Mutations in a nanobody modelled against a Flavobacterium SMI1/KNR4 family protein

Target, an SMI1/KNR4 family protein from Flavobacterium: MKYKFYKEVIEDLVTLGIMPEEKKYQIIFRFGDSGWTPQKAQEIIDGVEKNKTLAADKDPYVWGNEDITVFANKNGVLLIDKMAMRAKQDVEPLELSHQEFYAFMQDFKKFIEENH

Starting nanobody, numbered sequentially like the target: DVQLVESGGGSVQAGGSLRLSCAASGKTGGIDAMGWFRQAPGKEREGVAAGLVIVDYTYYADSVKGRFTVSLDNAENTVYLQMNSLKPEDTALYYCAAARLYRSRGYRPDDVDYWGQGTQVTVSS

This is the structural model for those sequences.
């Protein structure tokens, strides 16, 4: 998965986000948001990791902003493009392994630490 | 340990409507997805429509988009399929399905943990 991080200032709002460099991973652009903190990123990482060890009868981990939902269970992580759904576009969710999501979110968290 | 009971099947003329229901009972905790498959005589069982339980995501087979609507009532552990503008090719045995460990890319039979007994839908021309 290839990507670059970006920081953008719009009308006093600082947006931190991810620019995908591969068409397959275009949905990760939806992580761009104002108000990112290292704590918010870590809470997502922890929720996904904790869910790997929960019993099968427990609910999946769910996190989202206006544009994307992160849905995680024992199989991995599903990224759901809520902006595409609102636009009635037929965009399939992106599946990531837990390891792919963890590595990606750790990288993003580091960027947030340096730029929030 | 999960039982799925379908209802609402029957016979209608082409252009008509039917509403299927499926109630889940038993140890329903951890079910991530519920939905509908169908199987016509001599064909493989195929996914029709499905939804995730906690999030607002639904999937439809191309052949039913715009005509069928899946909805979930989490409080009643019930999934519905509203079928409008029915065609003879919609004739099939319709199965309720539930999964604890949902995977994307459509609702495949291999991903289903619990099946209902099926309810017949017959659409005459």
């Amino acid at each position: 998965m290839k990507y670059k991080f970006y920081k953008e200032v719009i009308e006093d709002l600082v947006t931190l986000g991810i620019m995908p460099e591969e068409k397959k991973y275009q949905i990760i652009f939806r992580f761009g948001d104002s108000g990112w903190t290292p704590q918010k990123a870590q809470e997502i990482i922890d929720g996904v990791e904790k869910n790997k060890t929960l019993a099968a009868d427990k609910d999946p981990y769910v996190w989202g902003n206006e544009d994307i939902t992160v849905f995680a269970n024992k199989n991995g992580v599903l990224l759901i493009d809520k902006m595409a759904m609102r636009a009635k576009q037929d965009v399939e969710p992106l599946e990531l392994s837990h390891q792919e999501f963890y590595a990606f979110m750790q990288d993003f968290k580091k960027f947030i630490e340096e730029n929030h | 340990d999960v039982q799925l009971v379908e209802s609402g099947g029957g016979s209608v003329q082409a252009g008509g409507s039917l509403r299927l229901s499926c109630a889940a009972s038993g140890k329903t905790g951890g079910i991530d997805a519920m939905g509908w498959f169908r199987q016509a005589p001599g064909k493989e069982r195929e996914g029709v429509a499905a939804g995730l339980v906690i999030v607002d995501y639904t999937y439809y087979a191309d052949s039913v988009k715009g005509r069928f609507t899946v909805s979930l009532d989490n409080a009643e552990n019930t999934v519905y399929l509203q079928m409008n503008s029915l065609k003879p090719e919609d004739t099939a045995l319709y199965y309720c399905a539930a999964a604890r460990l949902y995977r994307s890319r459509g609702y495949r039979p291999d991903d289903v943990d619990y099946w209902g007994q099926g309810t017949q839908v017959t659409v005459s021309s």

The site comprised target strands bearing Val62, Thr69, Phe71, Asn73, Leu78, Ile80 and Glu95, neighbouring loops, and the helical Met85. The binder's CDR1 lay by target Asp57 and Pro60, CDR2 covered the hydrophobic surface around Phe71, and CDR3 ran from Asn73 to Glu95. All structures and binding changes were predicted computationally, and none was confirmed by measurement. The starting nanobody served as the first lead.

Binding was examined for Val55→Tyr, and the predicted result was a loss relative to the current lead. This CDR2 valine had nestled against target Val62, Thr69 and Phe71. The variant could not be placed reliably, suggesting that the spot lacked room for a large ring.

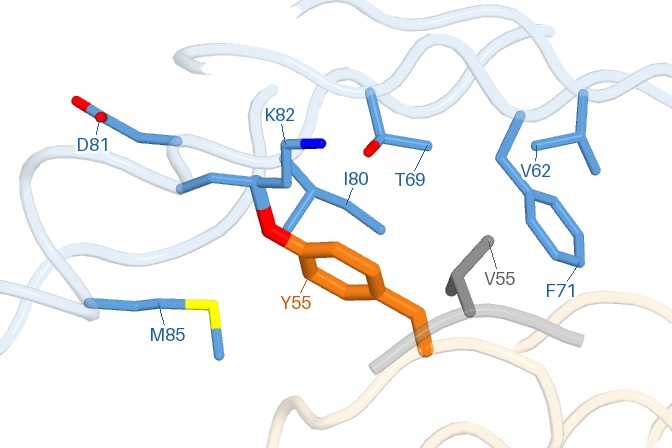
Val55→Tyr near target Val62, Thr69 and Phe71, with the old side chain gray, the new one orange and target residues blue. The close-ups each come from a single predicted structure, whose polar contacts are dashed; the text counts only contacts that most of the models share.

Gly30→Arg + Tyr57→Arg gave a worse predicted binder. Gly30 in CDR1 had formed a backbone hydrogen bond with target Asp57, and Tyr57 in CDR2 had rested on target Ile80, Met85 and Pro93. No dependable pose emerged. Charge on that nonpolar patch was a plausible cause, although neither mutation was tested alone.

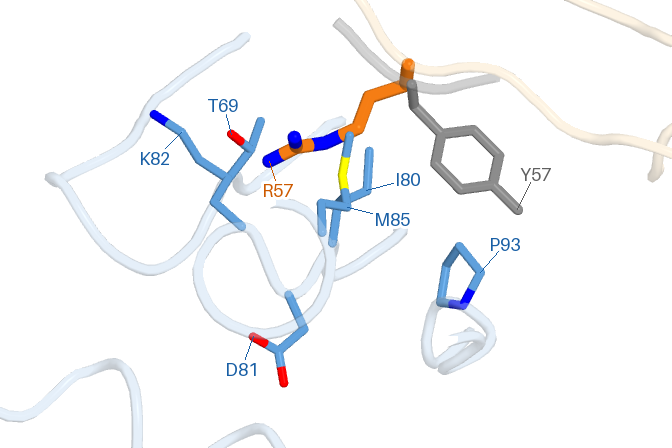
Tyr57→Arg, overlaid on the earlier pose, near target Ile80, Met85 and Pro93.

Gly30→Lys + Asp32→Tyr + Leu101→His likely made a poorer binder than the current lead. The original residues had hydrogen-bonded to target Asp57, Asn73 and Asn75, respectively, with Asp32 also lying against Pro60 and Phe71. The variant's placement was uncertain, and no single mutation could be blamed.

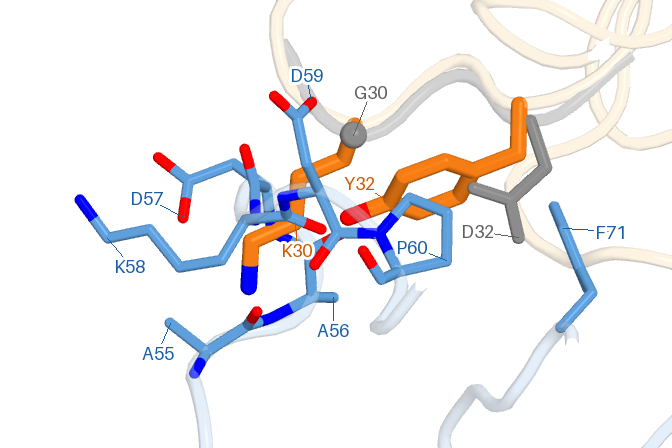
Asp32→Tyr and Gly30→Lys, overlaid on the earlier pose, near target Asp57, Pro60 and Phe71.

The Asp32→Glu + Tyr57→Glu variant seemed, in the model, to bind less strongly than the current lead. Its pose was unresolved. The longer acid may have fitted poorly beside target Phe71 and Asn73, or charge may have been unwelcome where the tyrosine had covered target Ile80 and Pro93.

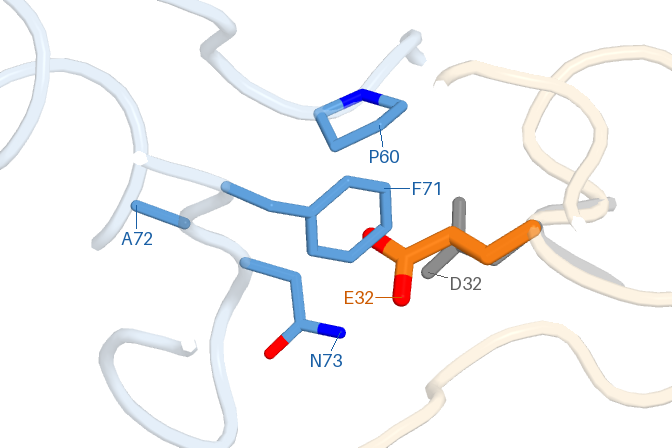
Asp32→Glu, overlaid on the earlier pose, near target Pro60, Phe71 and Asn73.

The Gly29→Leu + Ile54→Phe + Leu101→Asn variant was predicted to be a better binder and became the current lead. In CDR3, Asn101 kept the backbone bond to target Asn75, settled against Asn73 and Lys74, and hydrogen-bonded to the Lys74 backbone. In CDR2, Phe54 lay on target Asp59 and Pro60, whereas isoleucine had met Pro60 and Val62. Leu29, like the glycine, only grazed the target. The gain, not attributable to any one mutation, came although Gly30 lost its bond to target Asp57 and Ser104 kept only its backbone bond to target Glu95.

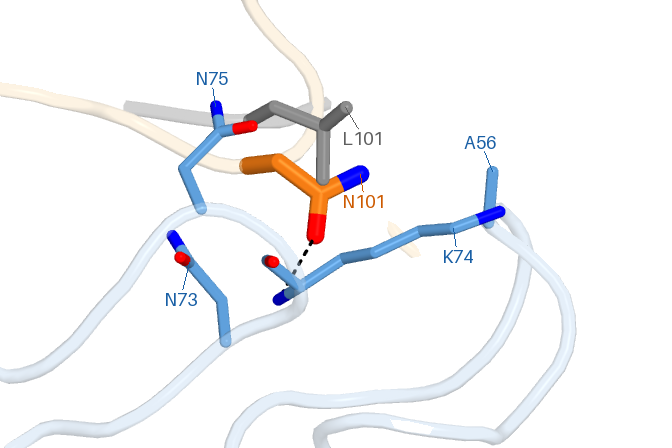
Leu101→Asn beside target Asn73, Lys74 and Asn75.

For the reversion Leu29→Gly, the computed result was a gain, and this design became the current lead. Position 29 still hardly met the target, but Gly30 recovered its bond to target Asp57, and Arg100 in CDR3 gained one to the target Ala56 backbone. Leucine had apparently hindered its neighbours. Phe54 and Asn101 were carried forward.

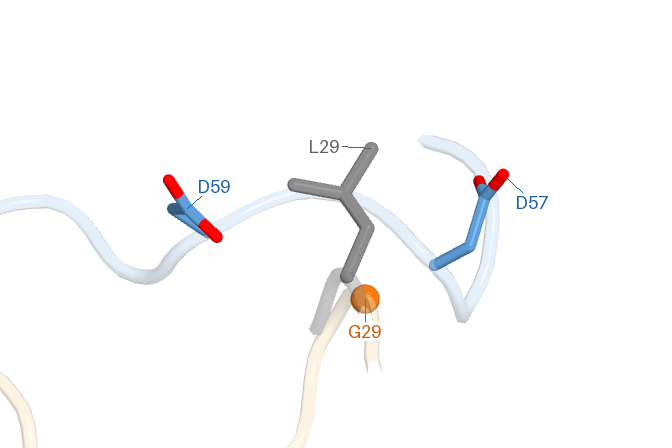
Leu29→Gly near target Asp57 and Asp59.

Gly30→Asn + Phe54→Met gave a far worse predicted binder. Met54 retained target Asp59 and Pro60 and also reached Val62, but Asn30 lost the backbone bond to target Asp57. Arg100 lost its hydrogen bond too, while Val55 and Asn101 packed less fully. Either mutation could have unsettled the loops.

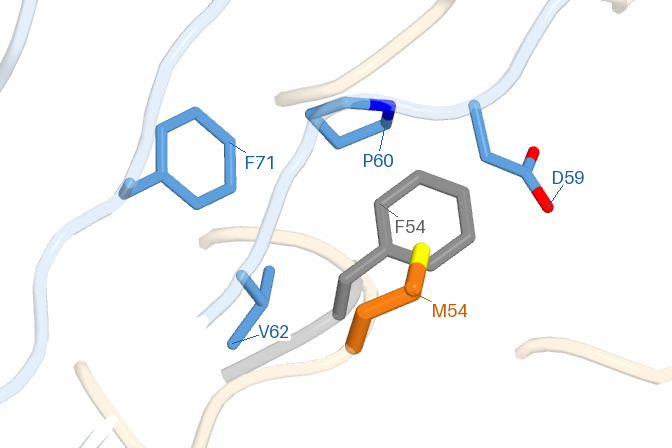
Phe54→Met near target Asp59, Pro60 and Val62.

Asn101→Val likely made a far poorer binder than the current lead. The nanobody adopted a different pose, with Val101 against target Gly64 and Asn65 instead of Asn73, Lys74 and Asn75. Valine's branched side chain cannot hydrogen-bond, which suggested that asparagine helped anchor CDR3 to that polar stretch.

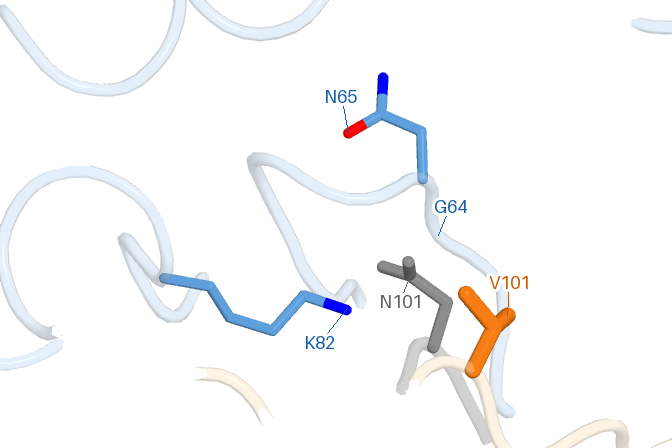
Asn101→Val, with the old binder overlaid on the new pose, near target Gly64 and Asn65.

The Phe54→Tyr variant was predicted to bind more strongly and became the current lead. The ring stayed on target Asp59 and Pro60 and gained a hydrogen bond to Asp59, presumably through the added hydroxyl. Binder Val55 also reached target Ile80, while Asp32 left target Pro60.

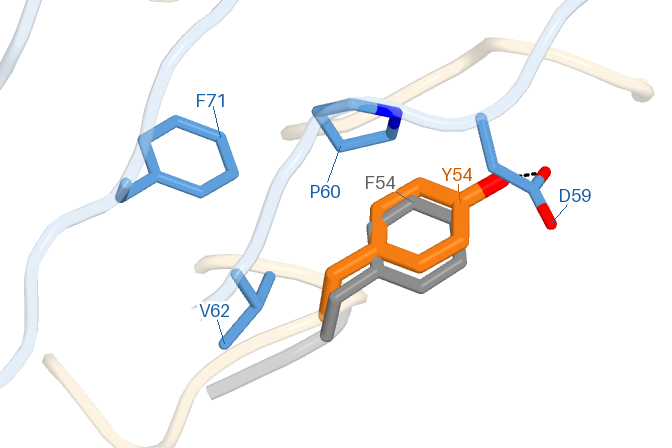
Phe54→Tyr beside target Asp59 and Pro60.

The Tyr54→His variant was modelled as a worse binder than the current lead. Histidine only brushed target Asp59, giving up the hydrogen bond and the packing on Pro60, although binder Asp32 regained that proline. The smaller ring was probably too short to do both jobs.

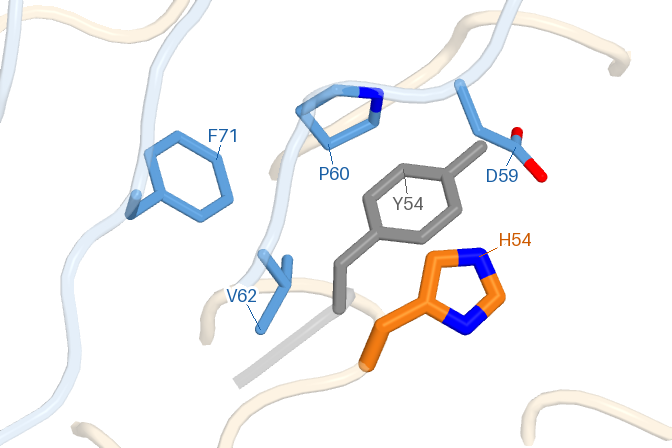
Tyr54→His near target Asp59 and Pro60.

For Gly29→Thr + Asp32→Gly + Ser104→Arg, the predicted result was a large loss relative to the current lead. No credible pose was found. Glycine removed the side chain that had met target Phe71 and Asn73, and arginine added bulk where the Ser104 backbone had bonded to target Glu95. The mutations' separate effects remained unknown.

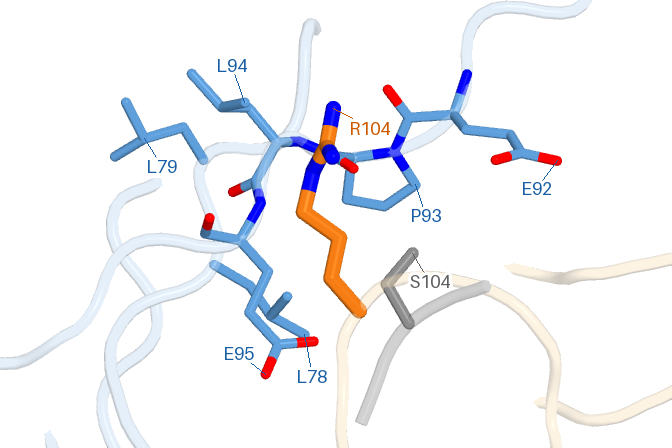
Ser104→Arg, overlaid on the earlier pose, near target Leu78, Pro93 and Glu95.

Arg100→Thr + Asn101→Val gave a far worse predicted binder. Thr100 lost the bond to the target Ala56 backbone and made no lasting contact. Val101 merely leaned on target Asn75, without asparagine's hydrogen bonds, consistent with the earlier loss from valine alone.

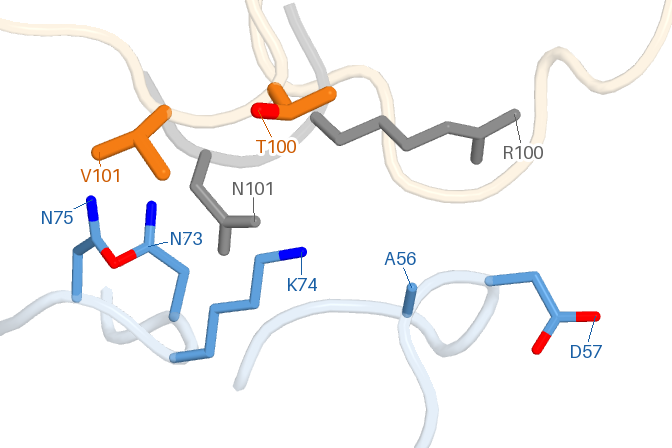
Arg100→Thr and Asn101→Val near target Ala56, Asn73, Lys74 and Asn75.

Arg100→Thr alone likely made a poorer binder than the current lead. Threonine skimmed target Ala56, apparently too short to reach its backbone, and binder Val55 slipped off target Ile80. The loss was smaller than for the preceding pair, again pointing to the value of Asn101.

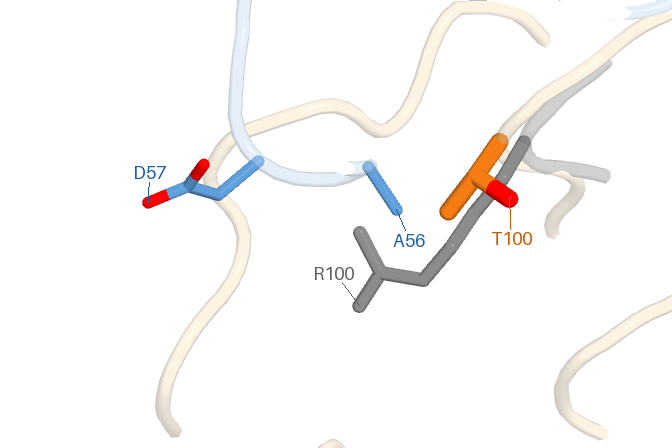
Arg100→Thr near target Ala56 and Asp57.

The Ser104→Ala + Tyr107→Trp variant appeared in the model to bind more strongly, and it became the current lead. Ala104 kept the backbone bond to target Glu95 and added packing on Leu78, a suitable partner for a methyl group. Neither residue at CDR3 position 107 touched the target consistently. The contacts pointed to alanine, but an indirect contribution from tryptophan could not be excluded.

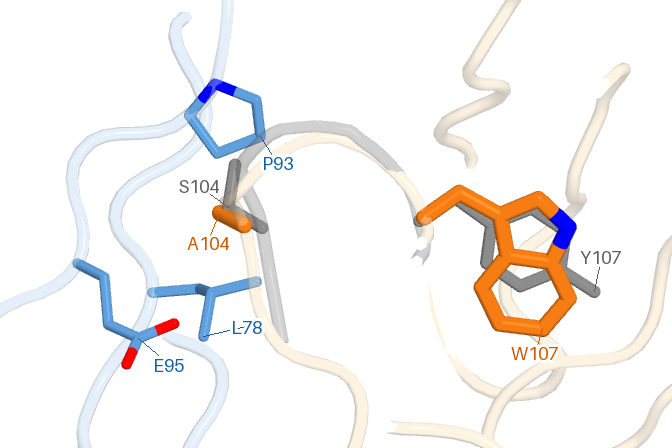
Ser104→Ala and Tyr107→Trp, with target Leu78, Pro93 and Glu95.

The Gly29→Asn variant was predicted to be about as good a binder as the current lead and was not carried forward. Asparagine rested on target Asp57, which glycine had scarcely reached, but this peripheral contact apparently added little.

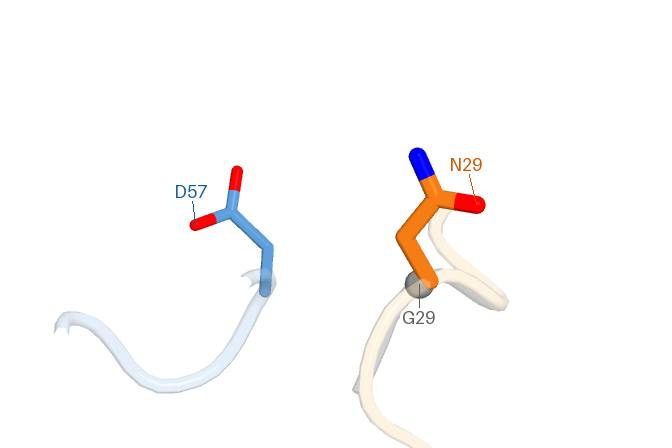
Gly29→Asn beside target Asp57.

For Gly30→Phe + Asp32→Gly + Ala104→Lys, the computed result was a large loss relative to the current lead. The variant had no trustworthy pose. Gly30 had by then been only loosely engaged, but Asp32 still met target Phe71 and Asn73, and Ala104 sat on target Leu78. Removing the aspartate or crowding either small position could have been responsible.

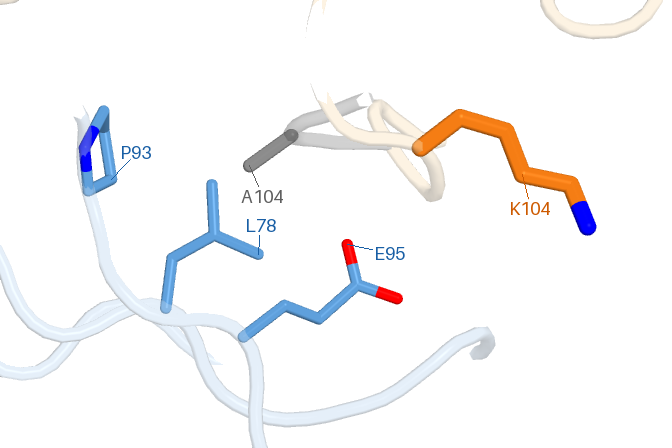
Ala104→Lys, overlaid on the earlier pose, near target Leu78, Pro93 and Glu95.

Asp56→Val in CDR2 gave essentially no change in predicted binding, and the current lead was retained. Valine packed against target Met85, which aspartate had only brushed. The contacts did not explain why this hydrophobic pairing brought no gain.

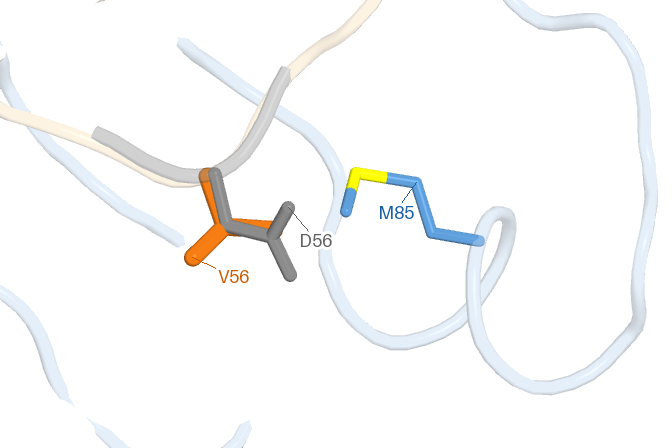
Asp56→Val beside target Met85.

The best design overall carried Ile54→Tyr + Leu101→Asn + Ser104→Ala + Tyr107→Trp. It was predicted to bind far better than the starting nanobody, with a confidently modelled interface.

Final nanobody: DVQLVESGGGSVQAGGSLRLSCAASGKTGGIDAMGWFRQAPGKEREGVAAGLVYVDYTYYADSVKGRFTVSLDNAENTVYLQMNSLKPEDTALYYCAAARNYRARGWRPDDVDYWGQGTQVTVSS

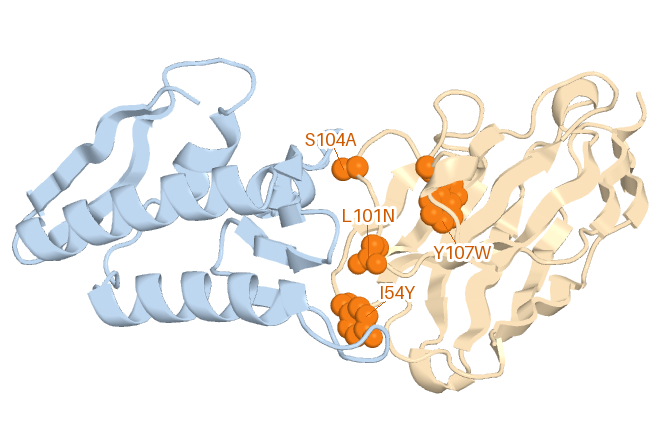
The final complex, with the target pale blue, the binder pale orange and side chains that differ from the start as orange spheres.

The predictions favored a CDR2 with a hydrogen-bonding ring, Tyr54, over target Asp59 and Pro60, and a compact hydrophobe, Val55, among target Val62, Thr69, Phe71 and Ile80. Binder Leu52 and Tyr57 completed that nonpolar cover. In CDR3 they favored a long donor, Arg100, near target Ala56, a small amide, Asn101, along target Asn73 to Asn75, and probably a small nonpolar residue, Ala104, on target Leu78. Binder Asp32 and Tyr102 hydrogen-bonded to target Asn73, while Arg103 and framework Lys65 formed salt bridges with target Glu95 and Asp90, respectively. Of these last four, only Asp32 was varied, and never alone.

The predictions argued against leucine at binder position 29, histidine at 54, a bulky ring at 55, threonine at 100 and valine at 101. Replacing Gly30 or Asp32, or placing a charge at 57 or 104, also accompanied predicted losses, though only in combinations. Added contacts at positions 29 and 56 brought no predicted benefit.